# Antibody substitutions at the surface of an I78 family peptidase inhibitor

The binder covered the end of a helix, the following loop and strand, and neighboring loops on an I78 family peptidase inhibitor from Novosphingobium. It was an antibody Fv, numbered sequentially along each chain. None of the designs was made or assayed, so all structures and binding effects are predictions.

Target sequence: MSGADIARPPASPAATATATAARDTCNMRQARRFTGVVYNAQVGEDLARAILHHRIRLIRPGSVITQDLRPDRINLILNDAGKIMTIRCG

Starting binder: VH: EVQLVESGGGLVQPGGSLRLSCAASGYTFKKSIINWVRQAPGKGLEWVGRILVSNGQTQYSGKFKGRFTISADTSKNTAYLQMNSLRAEDTAVYYCARSDVLSLGGLPVWGQGTLVTVSS VL: DIQMTQSPSSLSASVGDRVTITCRSSQSILDDKGANFLEWYQQKPGKAPKLLIYKASNLQSGVPSRFSGSGSGTDFTLTISSLQPEDFATYYCFQNFSRSPTFGQGTKVEIK

This is the structural model for those sequences.
Amino acid sequence: MSGADIARPPASPAATATATAARDTCNMRQARRFTGVVYNAQVGEDLARAILHHRIRLIRPGSVITQDLRPDRINLILNDAGKIMTIRCG
Amino acid sequence: EVQLVESGGGLVQPGGSLRLSCAASGYTFKKSIINWVRQAPGKGLEWVGRILVSNGQTQYSGKFKGRFTISADTSKNTAYLQMNSLRAEDTAVYYCARSDVLSLGGLPVWGQGTLVTVSS
Amino acid sequence: DIQMTQSPSSLSASVGDRVTITCRSSQSILDDKGANFLEWYQQKPGKAPKLLIYKASNLQSGVPSRFSGSGSGTDFTLTISSLQPEDFATYYCFQNFSRSPTFGQGTKVEIK
């Protein structure tokens, strides 16, 4: 490919940290350890404390959900036993 | 008995930088969420950002476009707001406020505020 | 961002009156467990804000019982059941539901 590789200025540590935080729009990094946990009210409170927000949606088997995209929302995809199988922003 | 005291406000020219401090006493600082809130003269309250002191996580209002950075030093029980590329519209009283990590239930503790004036 | 809109911008009332202030959010701030992440703050001139109500209806410790909060989803109300002279202040609602919490623009209460 052509020399369109214009040298990017190195990101400052503060700018790099800010950009990294913005990419994780729902705080998935702090949520991932809840995968495999059976959801209950205490788990919900523990999750909110870990991610520092309350925009959390539970998706149960057979649920009809809106197709709106909320990058700052945590979706918890549960199995029939209420176990958290997948966590994603959206 | 829980107290927060802001300091570091003052007069600064446009384009300048300033670091505000929020000194905490009377509780376990490491278990805190420290928020920064500002209020321009005669205007309403505006949330700036916050830090979960235990692990350094930060969240910011997008309004500031990366110009502000929040940090904490647990050895000094102090949170900081680093403000860069200051503009006249950043003139405000800056407050810090604490919430309890365990409940995320409001901001019951506020400092007295420190005034930042951005003017030539 | 979730916009918070207060009404009215200002009001005048007499000591003893019942006062209501409304706050509307541009998106629901109700979680799946039925909690509304709406707070009310009082601010007097030259002072830091003071927390009155959290989670829409929980009275903060030390706040007089004449203050109450109600509402759910997008529509919320702060009520002062019998206005006192010390209640002259500006009142703000605040959502702490999202990663980017936001204040309403404020309601100034004047006592006449």

Initially, the heavy chain surrounded target Leu52, while the light chain met target His54 and Arg55. Each design was built on, and compared with, the best design so far.

## Heavy R50G and L102I

Together, heavy R50G and L102I were predicted to destabilize the complex severely. Heavy Arg50 in CDR-H2 had hydrogen-bonded to the backbone of target Leu52, and the heavy Leu102 backbone to target Arg49. Glycine cannot replace a side-chain bond, but no reliable pose emerged to apportion the loss.

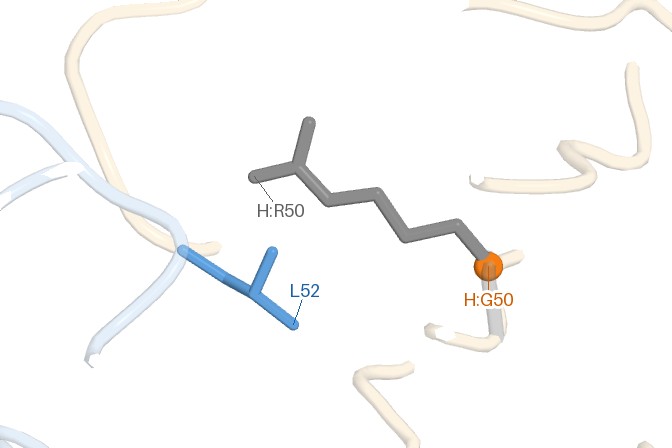
Heavy R50G overlaid on the earlier pose near target Leu52, with old side chains gray, new ones orange and target residues blue. Only one of the repeated predictions is pictured each time, with dashes for its possible hydrogen bonds; the text follows the consensus of the predictions, so the two can differ.

## Heavy R50S and light F97Y

Strong destabilization was predicted for heavy R50S with light F97Y. Light Phe97 in CDR-L3 had rested against target His54 and Arg55, with a backbone hydrogen bond to the former. Serine's short reach or tyrosine's added hydroxyl might have mattered, but the pose was too uncertain to tell.

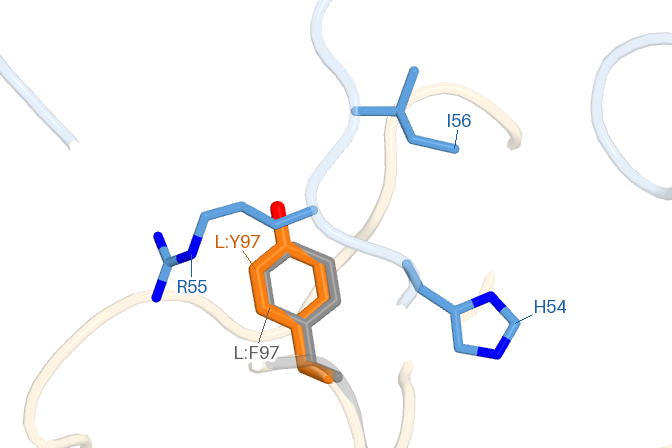
Light F97Y overlaid on the earlier pose near target His54, Arg55 and Ile56.

## Light F37V and F97D

Light F37V with F97D was predicted to destabilize the complex greatly. Both phenylalanines had contacted target His54. Removing their rings plausibly stripped its nonpolar cover, although no dependable pose was obtained.

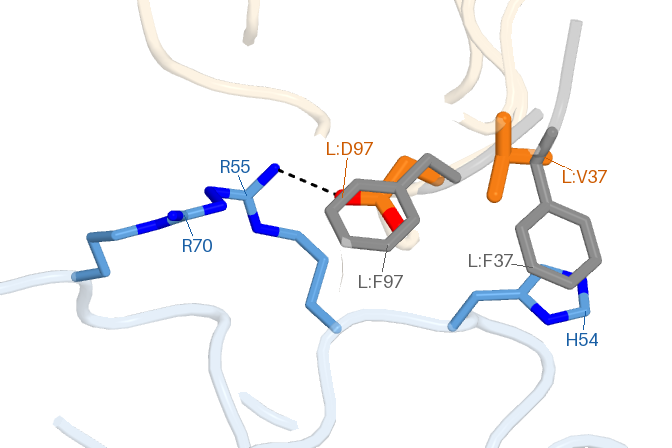
Light F37V and F97D with target His54, Arg55 and Arg70.

## Heavy S103R

Heavy S103R, in CDR-H3, was predicted to stabilize the complex and was kept. Serine had grazed target Arg49, and arginine made no persistent target contact, leaving the gain unexplained.

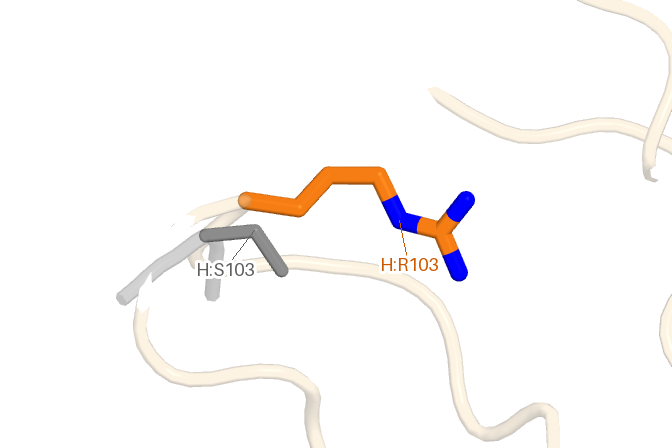
Heavy S103R, with no target residue close enough to draw.

## Heavy R50F and L52F

Combining heavy R50F and L52F brought a large predicted destabilization. Both original residues had contacted target Leu52. The rings may have crowded it, but no credible pose was available to check.

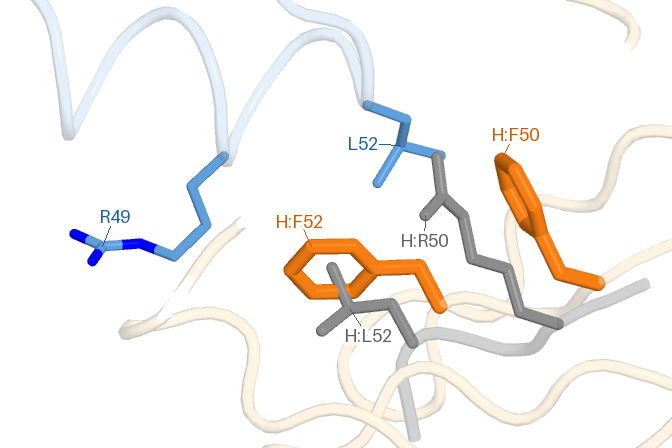
Heavy R50F and L52F with target Arg49 and Leu52.

## Heavy R50K

Heavy R50K left predicted stability essentially unchanged and was not kept. Lysine, also long and positive, preserved the hydrogen bond to the target Leu52 backbone. Heavy Gln59 lost its bond to that backbone, while heavy Gln57 gained packing against target Gln30.

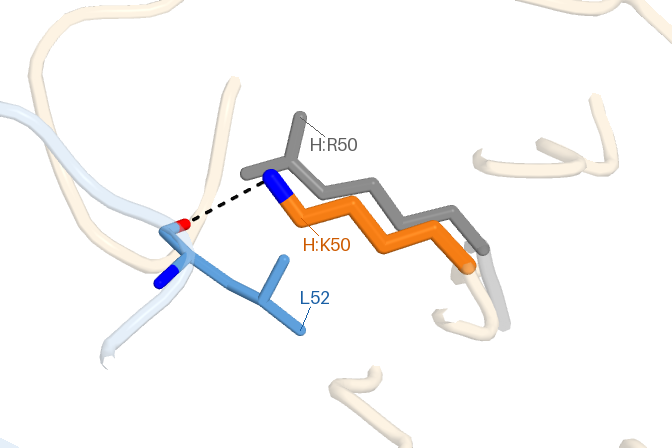
Heavy R50K beside target Leu52.

## Light R99M

Light R99M was predicted to stabilize the complex and was carried forward. This CDR-L3 arginine had contacted target Thr25 and hydrogen-bonded to its backbone. Methionine instead lay against target Cys26, Asn27 and His53, suggesting that a flexible, nonpolar side chain suited this patch.

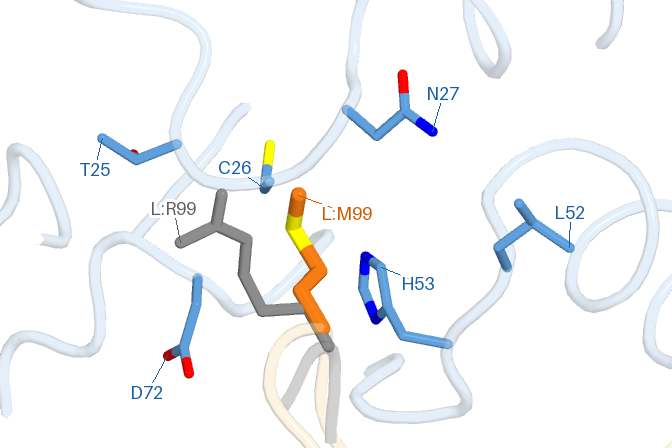
Light R99M with target Thr25, Cys26, Asn27 and His53.

## Heavy Q57F and D100N

Stabilization was predicted for heavy Q57F with D100N, and both were retained. In CDR-H2, phenylalanine gave up glutamine's hydrogen bonds to target Asn27 and Ala50 but packed against target Asn27, Gln30 and Leu52. In CDR-H3, where aspartate had lacked a lasting contact, the asparagine backbone bonded to target Arg49. Heavy Lys31 and Ile33 also engaged that arginine. Either substitution could have supplied the gain.

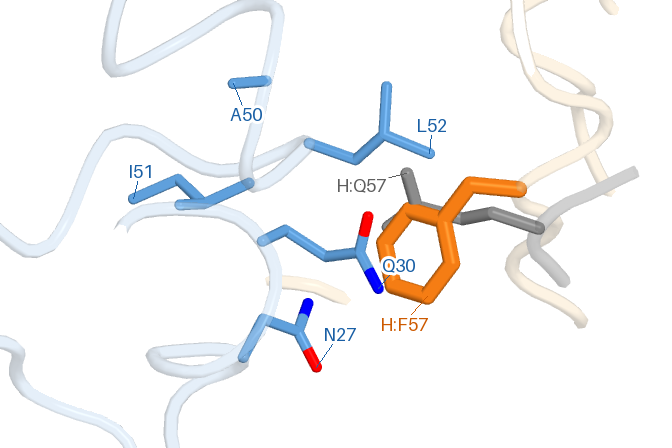
Heavy Q57F with target Asn27, Gln30, Ala50 and Leu52.

## Heavy N55R and F57Y

The pairing of heavy N55R and F57Y was predicted to destabilize the complex sharply. Heavy Asn55 in CDR-H2 had only brushed target Gln30, whereas arginine approached target Arg33, probably causing repulsion. Tyrosine hydrogen-bonded to target Asn27 but lost the packing against target Gln30, which may also have contributed.

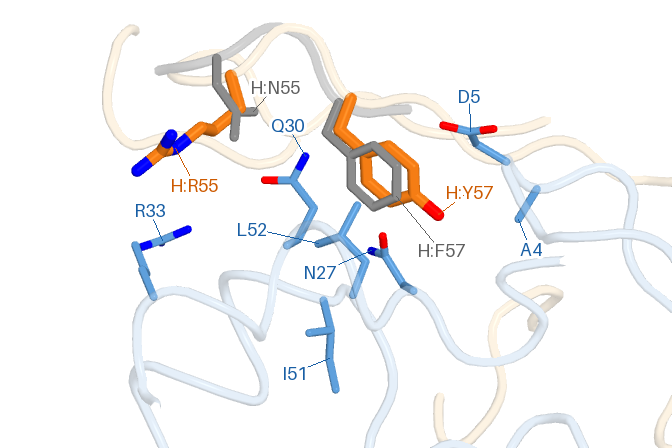
Heavy N55R and F57Y with target Asn27, Gln30, Arg33 and Leu52.

## Heavy N55F and light D31E

Heavy N55F with light D31E was predicted to destabilize the complex. Phenylalanine reached target Arg33, while glutamate in CDR-L1, like aspartate before it, made only glancing contacts around target His54. The contacts did not explain the loss, although both larger replacements at heavy 55 had accompanied declines.

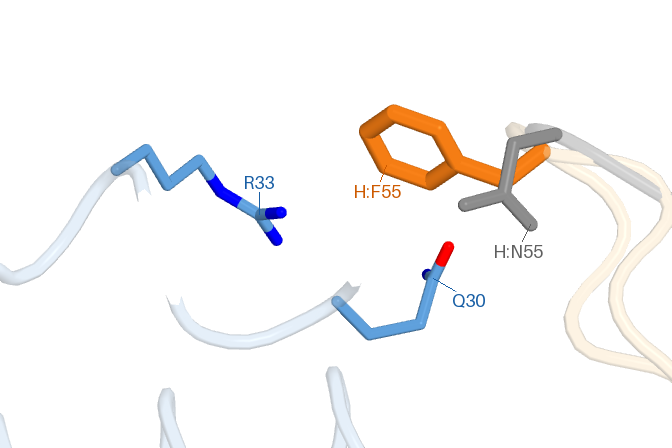
Heavy N55F near target Gln30 and Arg33, with the old binder overlaid on the new pose.

## Heavy R50A and light N96D

Predicted stability held about level with heavy R50A and light N96D, and neither was adopted. Alanine lost arginine's hydrogen bond and most of its contact with target Leu52, while the aspartate backbone in CDR-L3 gained a bond to target His54. The effects may have offset each other, but heavy Arg50 was dispensable in this setting, so its removal need not explain the earlier losses.

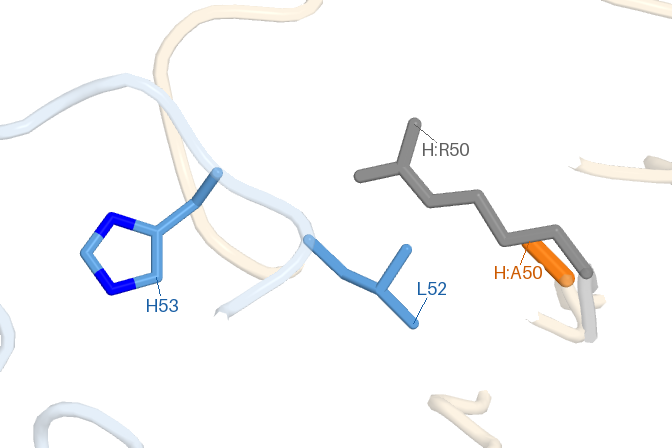
Heavy R50A with target Leu52 and His53.

## Light M99H

For light M99H, the prediction was a less stable complex. Histidine hydrogen-bonded to target Asp72 and touched target Thr25, but abandoned methionine's contacts with target Cys26 and Asn27. As with arginine, a polar bond apparently counted for less than that packing.

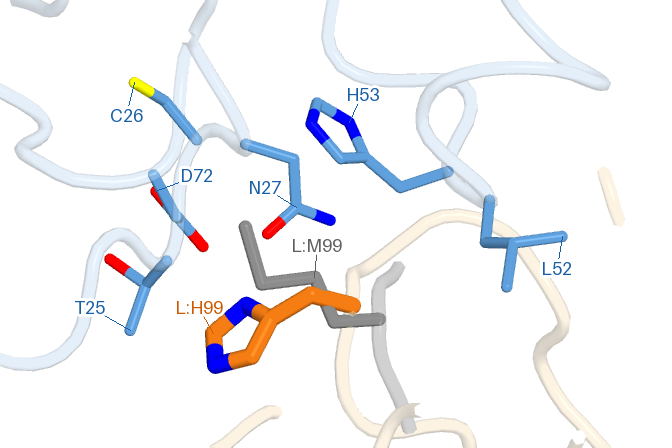
Light M99H with target Thr25, Cys26, Asn27, His53 and Asp72.

## Heavy G105S and light K33E

Heavy G105S with light K33E was predicted to stabilize the complex, and this became the best design so far. Serine in CDR-H3 hydrogen-bonded to target His54 where glycine had made no sustained contact, and heavy Ser99 gained a bond to target Arg49. Glutamate in CDR-L1 kept lysine's bond and packing with target Tyr39, and its charge may have suited this arginine-rich target. The two contributions were not separated.

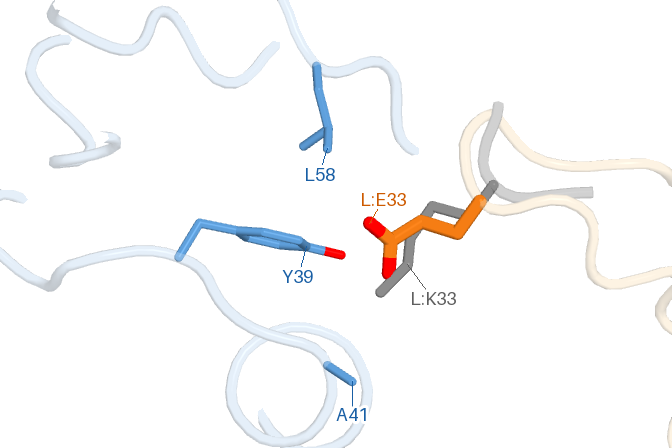
Light K33E with target Tyr39, Ala41 and Leu58.

## Heavy L52F

On its own, heavy L52F was predicted to destabilize the complex drastically. Leucine had fitted against target Ala50 and Leu52, and phenylalanine yielded no trustworthy pose. The ring was probably too bulky, which could also account for the earlier result with heavy R50F.

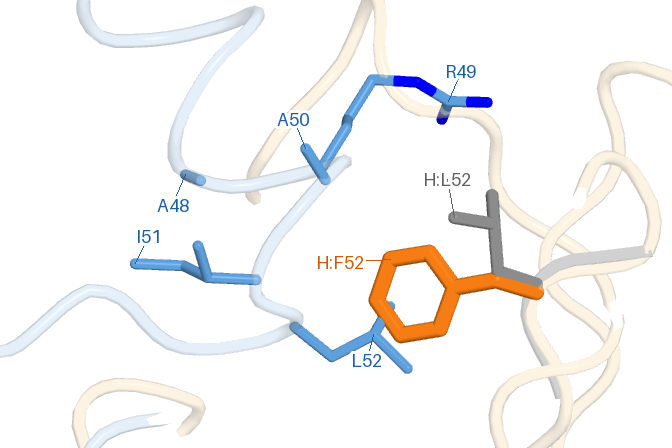
Heavy L52F overlaid on the earlier pose near target Arg49, Ala50 and Leu52.

## Light F97I

Light F97I was predicted to destabilize the complex. Isoleucine preserved the backbone bond to target His54 and the packing against target His54 and Arg55. However, heavy Lys31, Ile33 and Ser99 lost their contacts with target Arg49, despite gains elsewhere. The ring may have helped to orient the whole Fv.

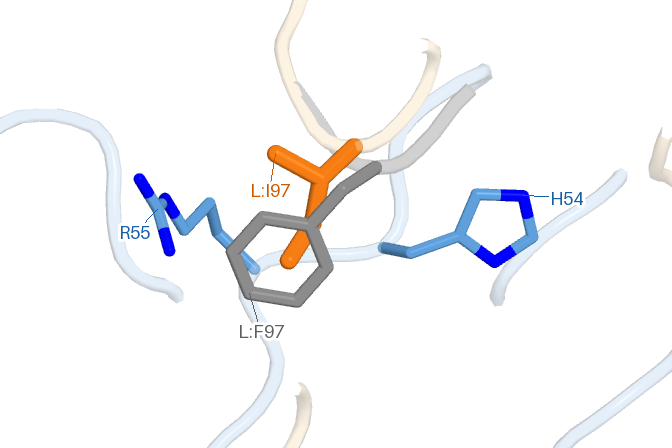
Light F97I with target His54 and Arg55.

## Heavy S99M and L102D

Destabilization was predicted when heavy S99M and L102D were combined in CDR-H3. Methionine could not reproduce serine's hydrogen bond to target Arg49, and aspartate, like leucine, only skimmed that residue, forming no salt bridge. Heavy Lys31 and Ile33 also disengaged from it, suggesting that the surrounding network had loosened.

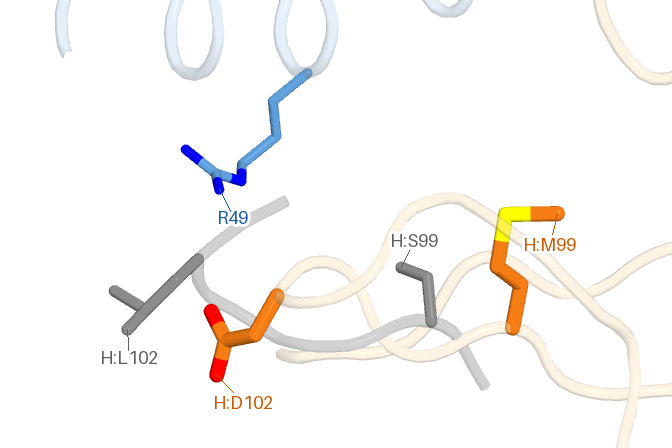
Heavy S99M and L102D with target Arg49.

## Light F37L

Light F37L made little difference to predicted stability and was not kept. Leucine in CDR-L1 covered target His54 as phenylalanine had, so a ring appeared unnecessary there.

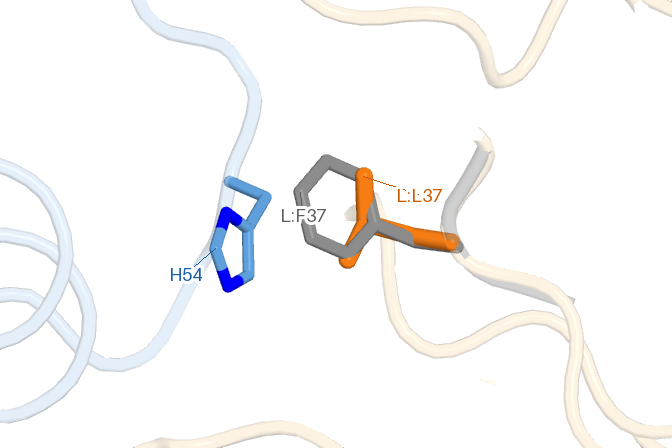
Light F37L beside target His54.

## The final design and the target's preferences

The best design overall carried heavy Q57F, D100N, S103R and G105S with light K33E and R99M. Its interface was modelled confidently, and the complex was predicted to be far more stable than the starting one.

Final binder: VH: EVQLVESGGGLVQPGGSLRLSCAASGYTFKKSIINWVRQAPGKGLEWVGRILVSNGFTQYSGKFKGRFTISADTSKNTAYLQMNSLRAEDTAVYYCARSNVLRLSGLPVWGQGTLVTVSS VL: DIQMTQSPSSLSASVGDRVTITCRSSQSILDDEGANFLEWYQQKPGKAPKLLIYKASNLQSGVPSRFSGSGSGTDFTLTISSLQPEDFATYYCFQNFSMSPTFGQGTKVEIK

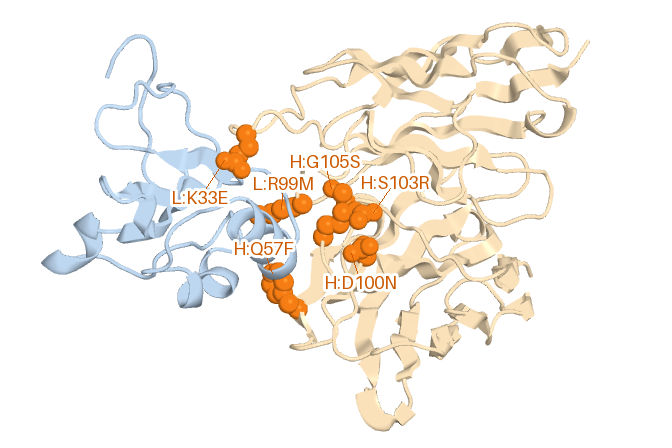
The final complex, with the target pale blue, the binder pale orange and substituted side chains as orange spheres.

The predictions favored an interface centered on target Arg49, Leu52 and His54. Target Leu52 was enclosed by nonpolar side chains, including heavy Ile33, Leu52, Phe57 and Leu104, with hydrogen bonds to its backbone from heavy Arg50 and Gln59. Target Arg49 was held by heavy-chain backbone groups and the small, polar heavy Ser99. Around target His54, the favored arrangement was phenylalanine at light 97, phenylalanine or leucine at light 37, and serine at heavy 105. Flexible, nonpolar methionine suited light 99, and arginine was preferred to serine at heavy 103 for unclear reasons.

Single substitutions argued against phenylalanine at heavy 52, isoleucine at light 97, and arginine or histidine at light 99. Paired substitutions, less conclusively, argued against bulk or positive charge at heavy 55, near target Arg33, and against removing the hydroxyl at heavy 99.